Designing a minibinder against an acyltransferase from a Saprospiraceae bacterium

Target sequence: MVYSQGQLEIGRNFFANRFASIVAHERISIGDNVSIGQFTTVLDHDHAVQKRENSDDIYLEGYHTAPVEIGDNVWIGNHCMVVRGVRIGNNVVVGAHTLVHKDVPDNCLIMGVPYKIIKKI

Starting binder sequence: QSYVNEENLSPEERAVLEEASRIFGAKPVEGETKPEDAKKLSPEQKEALVEYLKKLPTDDDFDKAVDLILINFHVDLKQVMEVVNKARQ

A model of the two together, with the target as the first chain:
Amino acid sequence: MVYSQGQLEIGRNFFANRFASIVAHERISIGDNVSIGQFTTVLDHDHAVQKRENSDDIYLEGYHTAPVEIGDNVWIGNHCMVVRGVRIGNNVVVGAHTLVHKDVPDNCLIMGVPYKIIKKI
Amino acid sequence: QSYVNEENLSPEERAVLEEASRIFGAKPVEGETKPEDAKKLSPEQKEALVEYLKKLPTDDDFDKAVDLILINFHVDLKQVMEVVNKARQ
Repeated sequence: MVYSQGQLEIGRNFFANRFASIVAHERISIGDNVSIGQFTTVLDHDHAVQKRENSDDIYLEGYHTAPVEIGDNVWIGNHCMVVRGVRIGNNVVVGAHTLVHKDVPDNCLIMGVPYKIIKKI
Repeated sequence: QSYVNEENLSPEERAVLEEASRIFGAKPVEGETKPEDAKKLSPEQKEALVEYLKKLPTDDDFDKAVDLILINFHVDLKQVMEVVNKARQ
């Protein structure tokens, strides 16, 4: 599913596998030659948590957003999460089941929850 | 776990690594690698990889095989992605 209330820009030779989800509330930009695996989610937002006055109850209203950027020649495996505000560089492999919680430099393989750089590629 | 040694390989994972090794004419790579040392695939190797990936019975097997190849072999990412895109057609 691809959904955008903000800006969504996608380069050439893009592939999103079944059940992948790209949801832009502010801005997501994706370069050339990018593949997104099954059940992988790319979000530039999360819900803003509000607290009711004089209570421990909470409720959701509004969003916190930060733009997501994905470069060129990027493979993102199945069951990954790319969180708001992340920049992924060029020539990057994101292994299956990876949480991408911070910026990823060019030319690397990352894996894990949260991700670690496994090797240069 | 997405990084495994030979002792922990399932039969399916072992089969992927063996076939990829045969296609590339190379063993899986361990340790530090440099981007400039990534292996370029010949047209024949690309076609063999396309044929292999197309024979995999499920999308899950396909995706796992690509992950294992990218994790365990030092091969040019852009070329592997070209093969993958062709195999999906």

All structures and effects on binding here are a prediction model's presumably reasonable guesses, not measurements.

1. Q: Could V66E+R88K cost the binder some of its grip on the target? A: Yes, the predicted grip loosens. Binder V66, on helix 3, rests against target W75, while E66 only grazes nearby residues. On helix 4, K88 trades the arginine's contact with target F15 and hydrogen bond to S35 for contact with Q38, and the binder shifts. Losing either aromatic partner could explain the result.

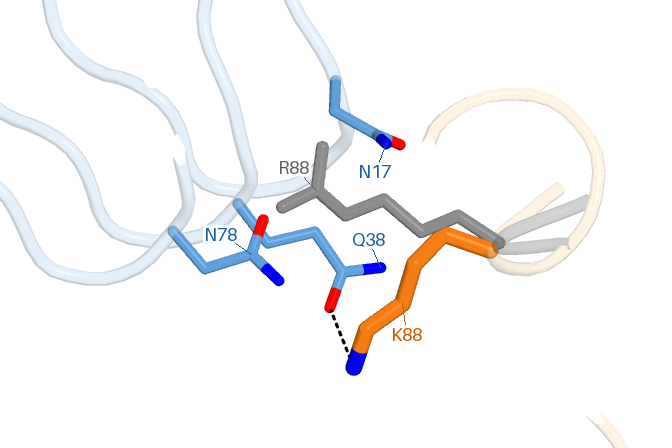
R88K near target N17, Q38 and N78, with the old binder laid onto the new pose; the old side chain is gray, the new one orange and target residues blue. Only one of the repeated predictions is pictured each time, with dashes for its possible hydrogen bonds; the text follows the consensus of the predictions, so the two can differ.

2. Q: Would P35Y+L77P be considered an affinity-maturing change? A: No, it sharply erodes predicted affinity. Binder loop residue 35 keeps target I121 but loses N107, residue 77 leaves target N91 and V93 for I121, and the pose moves. Proline lacks a backbone hydrogen bond donor and may distort helix 4, though the two changes cannot be judged separately.

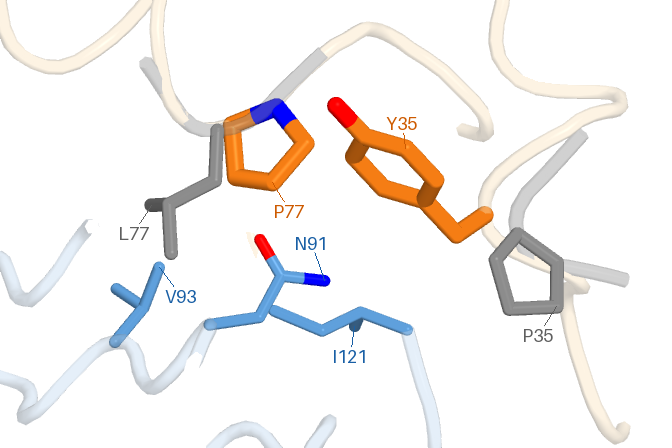
P35Y+L77P near target N91, V93 and I121, with the old binder laid onto the new pose.

3. Q: What's L70V+M81H likely to do to binding? A: Likely diminish it, the model predicts. Binder L70, on helix 3, spans target W75 and V93, but the shorter valine reaches only W75. On helix 4, H81 adds hydrogen bonds to target N33, S35 and V74, while the pose shifts and binder I71 loses its backbone bond to target K119. The new polar contacts apparently do not repay the losses.

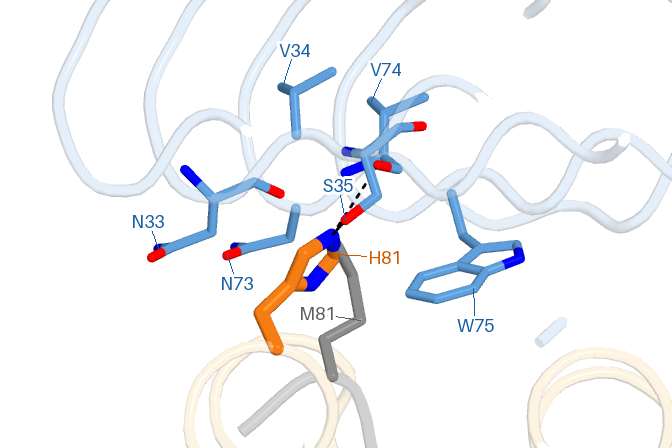
M81H among target N33, V34, S35, N73, V74 and W75.

4. Q: Could F73Y cost the binder some of its grip? A: No, the predicted grip stays about as before. Either ring at this binder loop position only brushes target K119, so the added hydroxyl probably has little to do. Despite new contacts elsewhere, the starting sequence remains the best design so far.

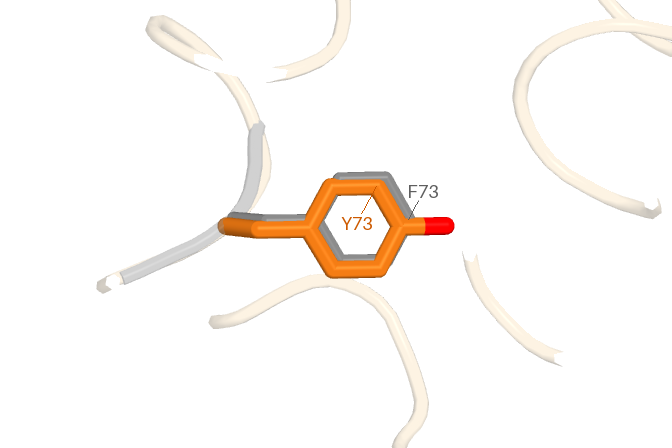
F73Y, with no target residue close enough to be drawn.

5. Q: Would V66F be considered an affinity-maturing change? A: No, predicted affinity falls steeply. The binder's phenylalanine lies against target G95 instead of W75, and binder I71 loses its backbone hydrogen bond to target K119. Valine and phenylalanine are both hydrophobic, so the trouble is probably size or shape: the space beside the tryptophan seems to suit a compact side chain.

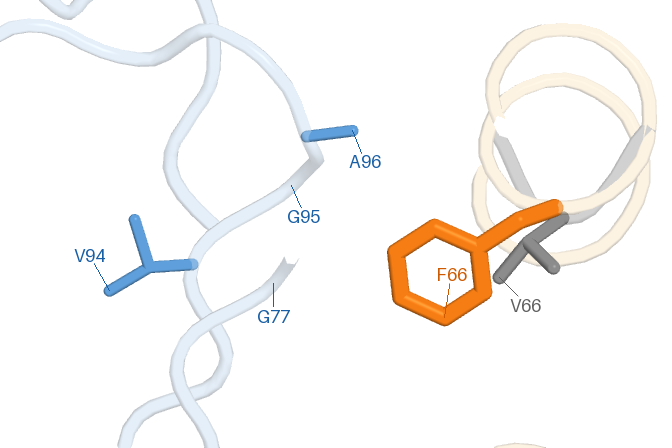
V66F near target G77, V94, G95 and A96, with the old binder laid onto the new pose.

6. Q: What's D63S+M81R likely to do to binding? A: It is predicted to diminish it greatly. Binder D63, on helix 3, hydrogen-bonds to target N17 and N78, whereas serine holds only N78. Binder R81 replaces methionine's packing against target V34, N73 and V74 with hydrogen bonds to N33, S35 and V74. As with histidine, polar bonds here accompany a poorer design, though neither substitution is tested alone.

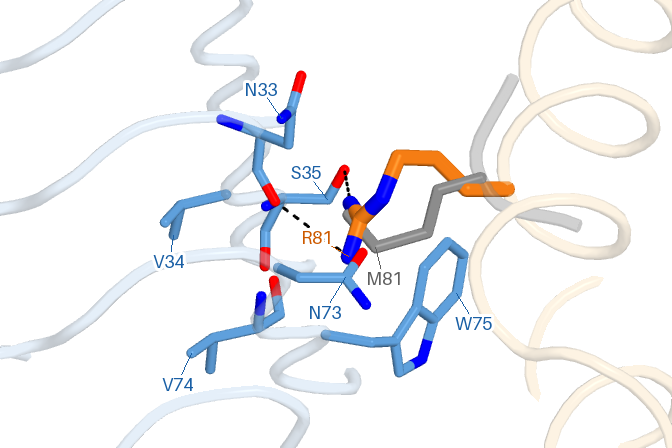
M81R among target N33, V34, S35, N73, V74 and W75.

7. Q: Could D67E+L77Y cost the binder some of its grip? A: Yes, the modelled grip loosens. Binder E67, on helix 3, keeps the hydrogen bond to the backbone of target A96 and settles against G95 and A96. Binder Y77 retains target N91 and V93 and adds N73 and I121. These gains do not explain the decline, although a shift in pose hints that the ring is hard to accommodate.

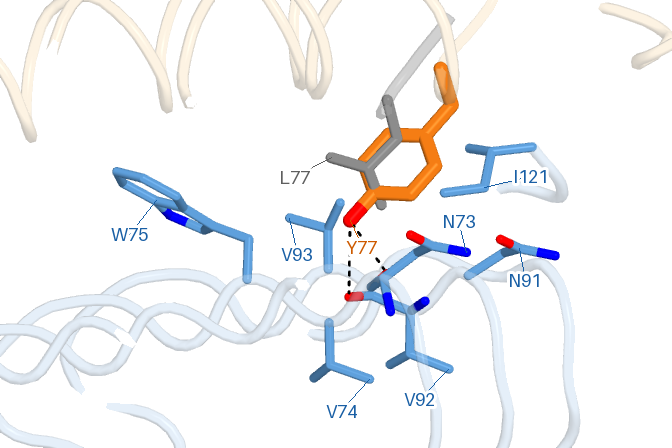
L77Y beside target N73, N91, V93 and I121.

8. Q: Would P35K+D59E be considered an affinity-maturing change? A: No, computed affinity stays roughly flat. Binder K35 gives up proline's close fit against target N107 and I121, and residue 59, on helix 3, only skims the target with either acid. The proline's contacts therefore seem dispensable. Neither change is kept.

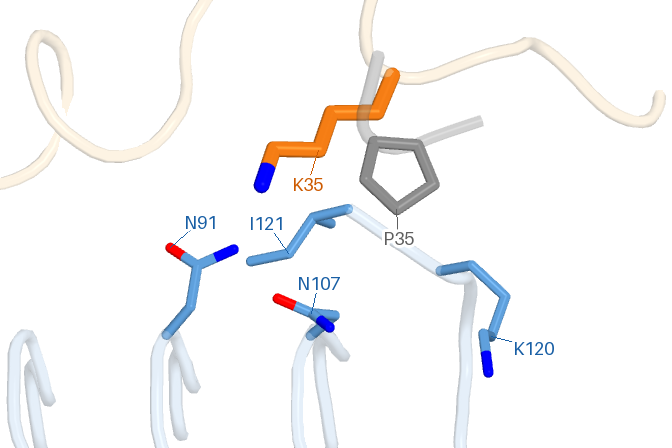
P35K near target N91, N107, K120 and I121.

9. Q: What's D67E alone likely to do to binding? A: Likely enhance it, by the model's estimate, and this variant becomes the best design so far. Both acids hydrogen-bond to the backbone of target A96, so the contacts do not explain the gain; glutamate's extra methylene may allow an easier geometry. The result also points to L77Y as the liability in variant 7.

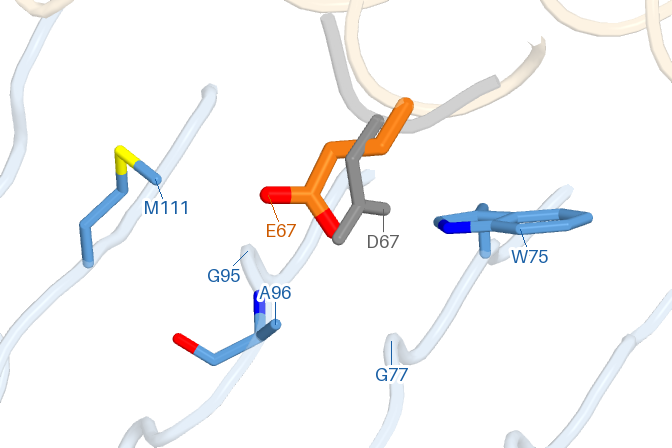
D67E beside target W75, G77, G95, A96 and M111.

10. Q: Could D59E cost the binder some of its grip? A: No, the expected grip is about the same. In the design carrying D67E, binder D59 forms a salt bridge with target R18, and glutamate preserves it. Charge seems to matter more than length here, and D59 stays.

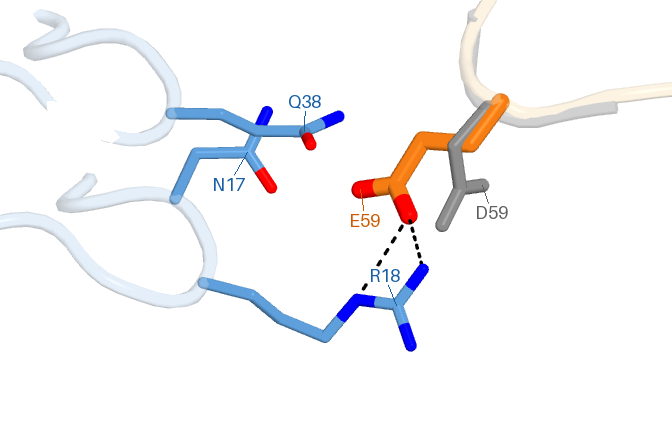
D59E beside target N17, R18 and Q38.

11. Q: Would E32N+V50A be considered an affinity-maturing change? A: Yes, it matures predicted affinity, and both changes join D67E in the best design so far. Binder loop residue E32 has no stable partner, but N32 lies against target K120 and hydrogen-bonds to its backbone. Binder T33 gains a backbone-to-backbone bond with that lysine and binder E67 bonds to target W75, though some contacts elsewhere lapse. Position 50, on helix 2, makes no lasting target contact either way, so loop anchoring is a plausible cause, but no variant isolates it.

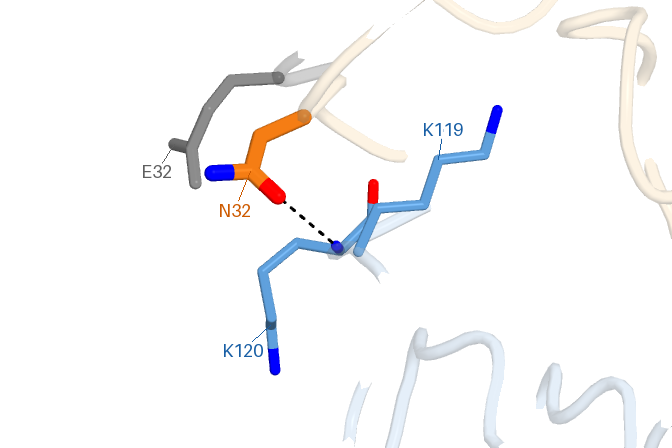
E32N beside target K119 and K120.

12. Q: What's P35L+D63Y likely to do to binding? A: Likely diminish it, according to the prediction. Binder Y63 leans on target W75 in place of bonding to N17 and N78. Binder L35 lets go of target N107, and nearby binder T33 loses its bonds to target K120. Added hydrophobic contact seems a poor exchange for these polar anchors.

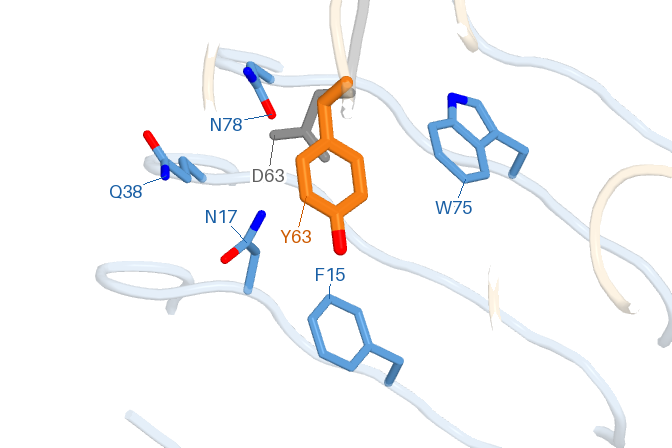
D63Y among target F15, N17, Q38, W75 and N78.

13. Q: Could M81F+E82R cost the binder some of its grip? A: Yes, the computed grip loosens. Binder F81 covers much the same patch as methionine, exchanging target S35 for V74, while its helix 4 neighbour at 82 stays peripheral. Binder E67 loses its bond to target W75, and binder L77 and K78 lose target V92 and N73, respectively. A rigid ring may fit less comfortably than flexible methionine, but the charge reversal could also contribute.

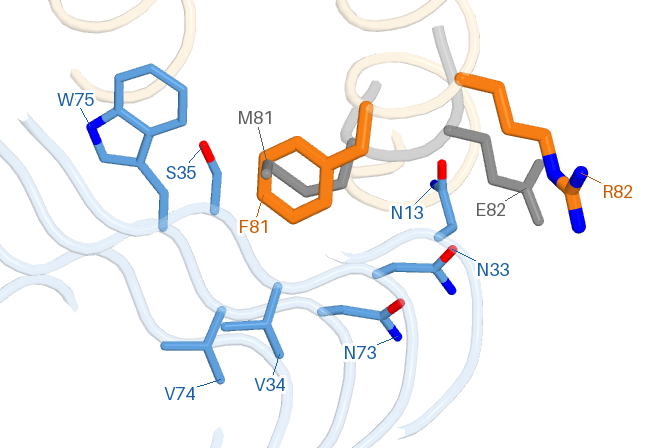
M81F+E82R near target N13, N33, S35, N73, V74 and W75.

14. Q: Would G31F+N32L be considered an affinity-maturing change? A: No, it severely erodes modelled affinity. Binder F31 finds no stable partner, L32 moves to target K119, and both binder residues 32 and 33 lose their hydrogen bonds to target K120. Leucine's side chain cannot hydrogen-bond, and replacing glycine restricts the backbone, so either change could unseat the loop.

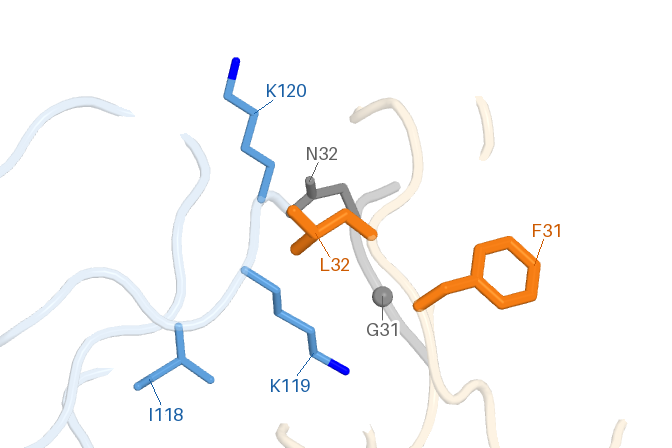
G31F+N32L near target I118, K119 and K120.

15. Q: What's R88M likely to do to binding? A: It is expected to diminish it greatly. Binder M88 touches target Q38 instead of F15, and the binder adopts a different pose. Lysine makes the same exchange in variant 1, which suggests that arginine's flat guanidinium group, well suited to lying on an aromatic ring, offers more than charge or length alone.

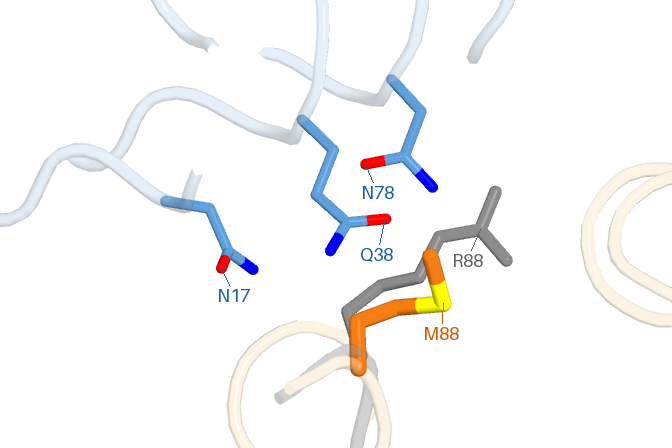
R88M near target N17, Q38 and N78, with the old binder laid onto the new pose.

16. Q: Could D63N+E67R cost the binder some of its grip? A: Yes, the predicted grip loosens a great deal. Binder N63 loses the hydrogen bonds to target N17 and N78, and R67 keeps none of glutamate's contacts with target W75, G95 and A96. This surface offers amide and indole NH groups, which probably favor carboxylates as acceptors; arginine's side chain is itself a donor.

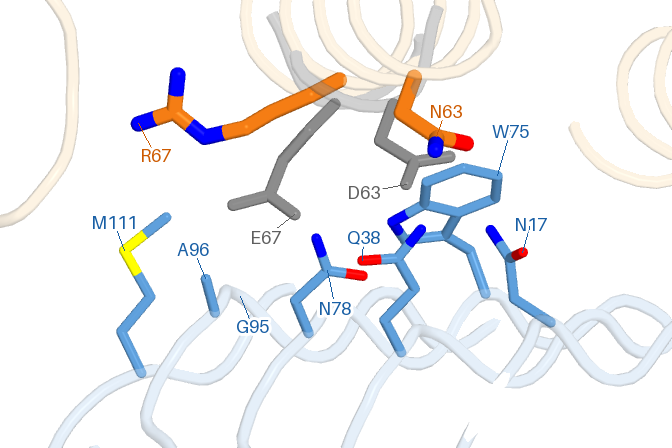
D63N+E67R near target N17, W75, N78, G95 and A96.

17. Q: Would K40N+D59Q be considered an affinity-maturing change? A: No, it erodes predicted affinity. Neutral Q59 on the binder cannot keep the salt bridge to target R18, while binder loop position 40 has no lasting target contact before or after. Since glutamate is tolerated at 59, the lost charge is a reasonable explanation, though an indirect effect of K40N remains possible.

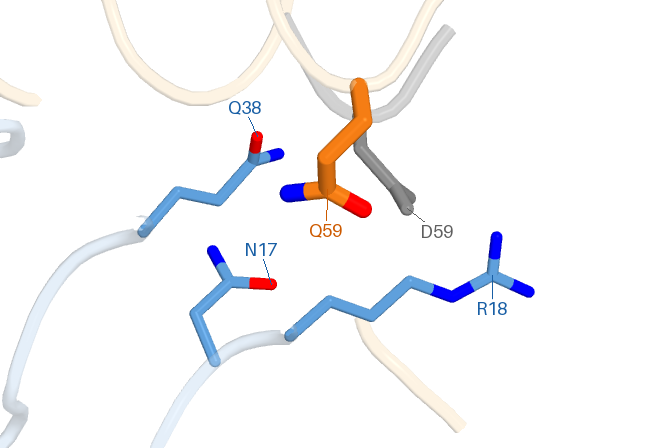
D59Q near target N17, R18 and Q38.

18. Q: What's V66L+E67V likely to do to binding? A: Likely diminish it greatly, the model predicts. Both new binder side chains touch target W75, but V67 cannot make glutamate's hydrogen bonds to target W75 and A96. Binder D63 also loses its bonds to target N17 and N78, and binder L70 parts from the tryptophan. The missing acid, the extra bulk at 66, or both may disturb how helix 3 sits.

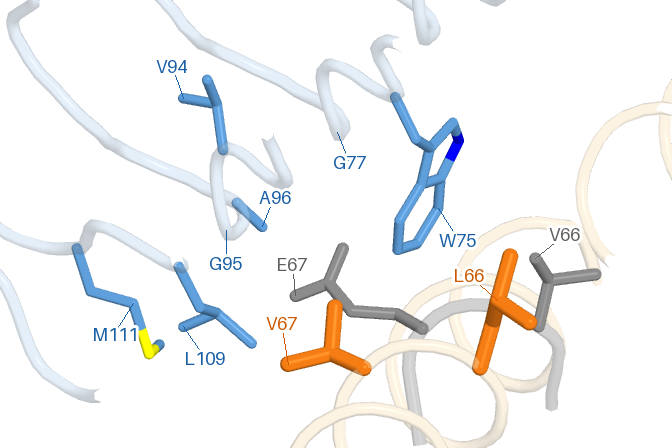
V66L+E67V beside target W75, G77, G95 and A96.

The best design overall is variant 11, which carries E32N+V50A+D67E and is predicted to bind far better than the starting design.

Final binder sequence: QSYVNEENLSPEERAVLEEASRIFGAKPVEGNTKPEDAKKLSPEQKEALAEYLKKLPTDDDFDKAVELILINFHVDLKQVMEVVNKARQ

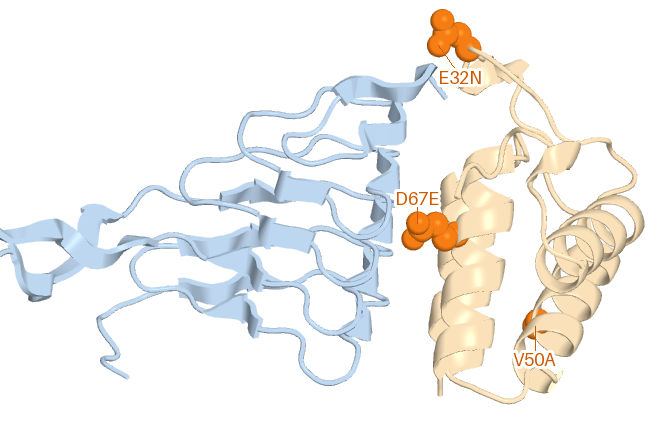
The whole final complex, with the target pale blue, the binder pale orange and the side chains that differ from the start as orange spheres.

The predictions favor a binder that surrounds target W75 and V93 with well-fitted aliphatic side chains: a compact valine at 66, leucines at 70 and 77, and a flexible methionine at 81. Binder I71 extends this surface to target L109 and M111, and binder H74 meets target I121, though neither is varied.

Around this core, they favor acids along binder helix 3: either aspartate or glutamate at 59 for target R18, aspartate at 63 for target N17 and N78, and glutamate at 67 for target W75 and the A96 backbone. At the edges, they favor arginine at binder position 88 against target F15, and a polar loop whose N32 and T33 hold the backbone of target K120.

The predictions argue most directly against phenylalanine at binder position 66 and against replacing R88. Paired changes also caution against removing the helix 3 acids, making loop positions 31 and 32 bulky and hydrophobic, placing proline or tyrosine at 77, and placing a ring or arginine at 81. Extra contacts alone are a poor guide, since several variants gain them and still lose predicted affinity.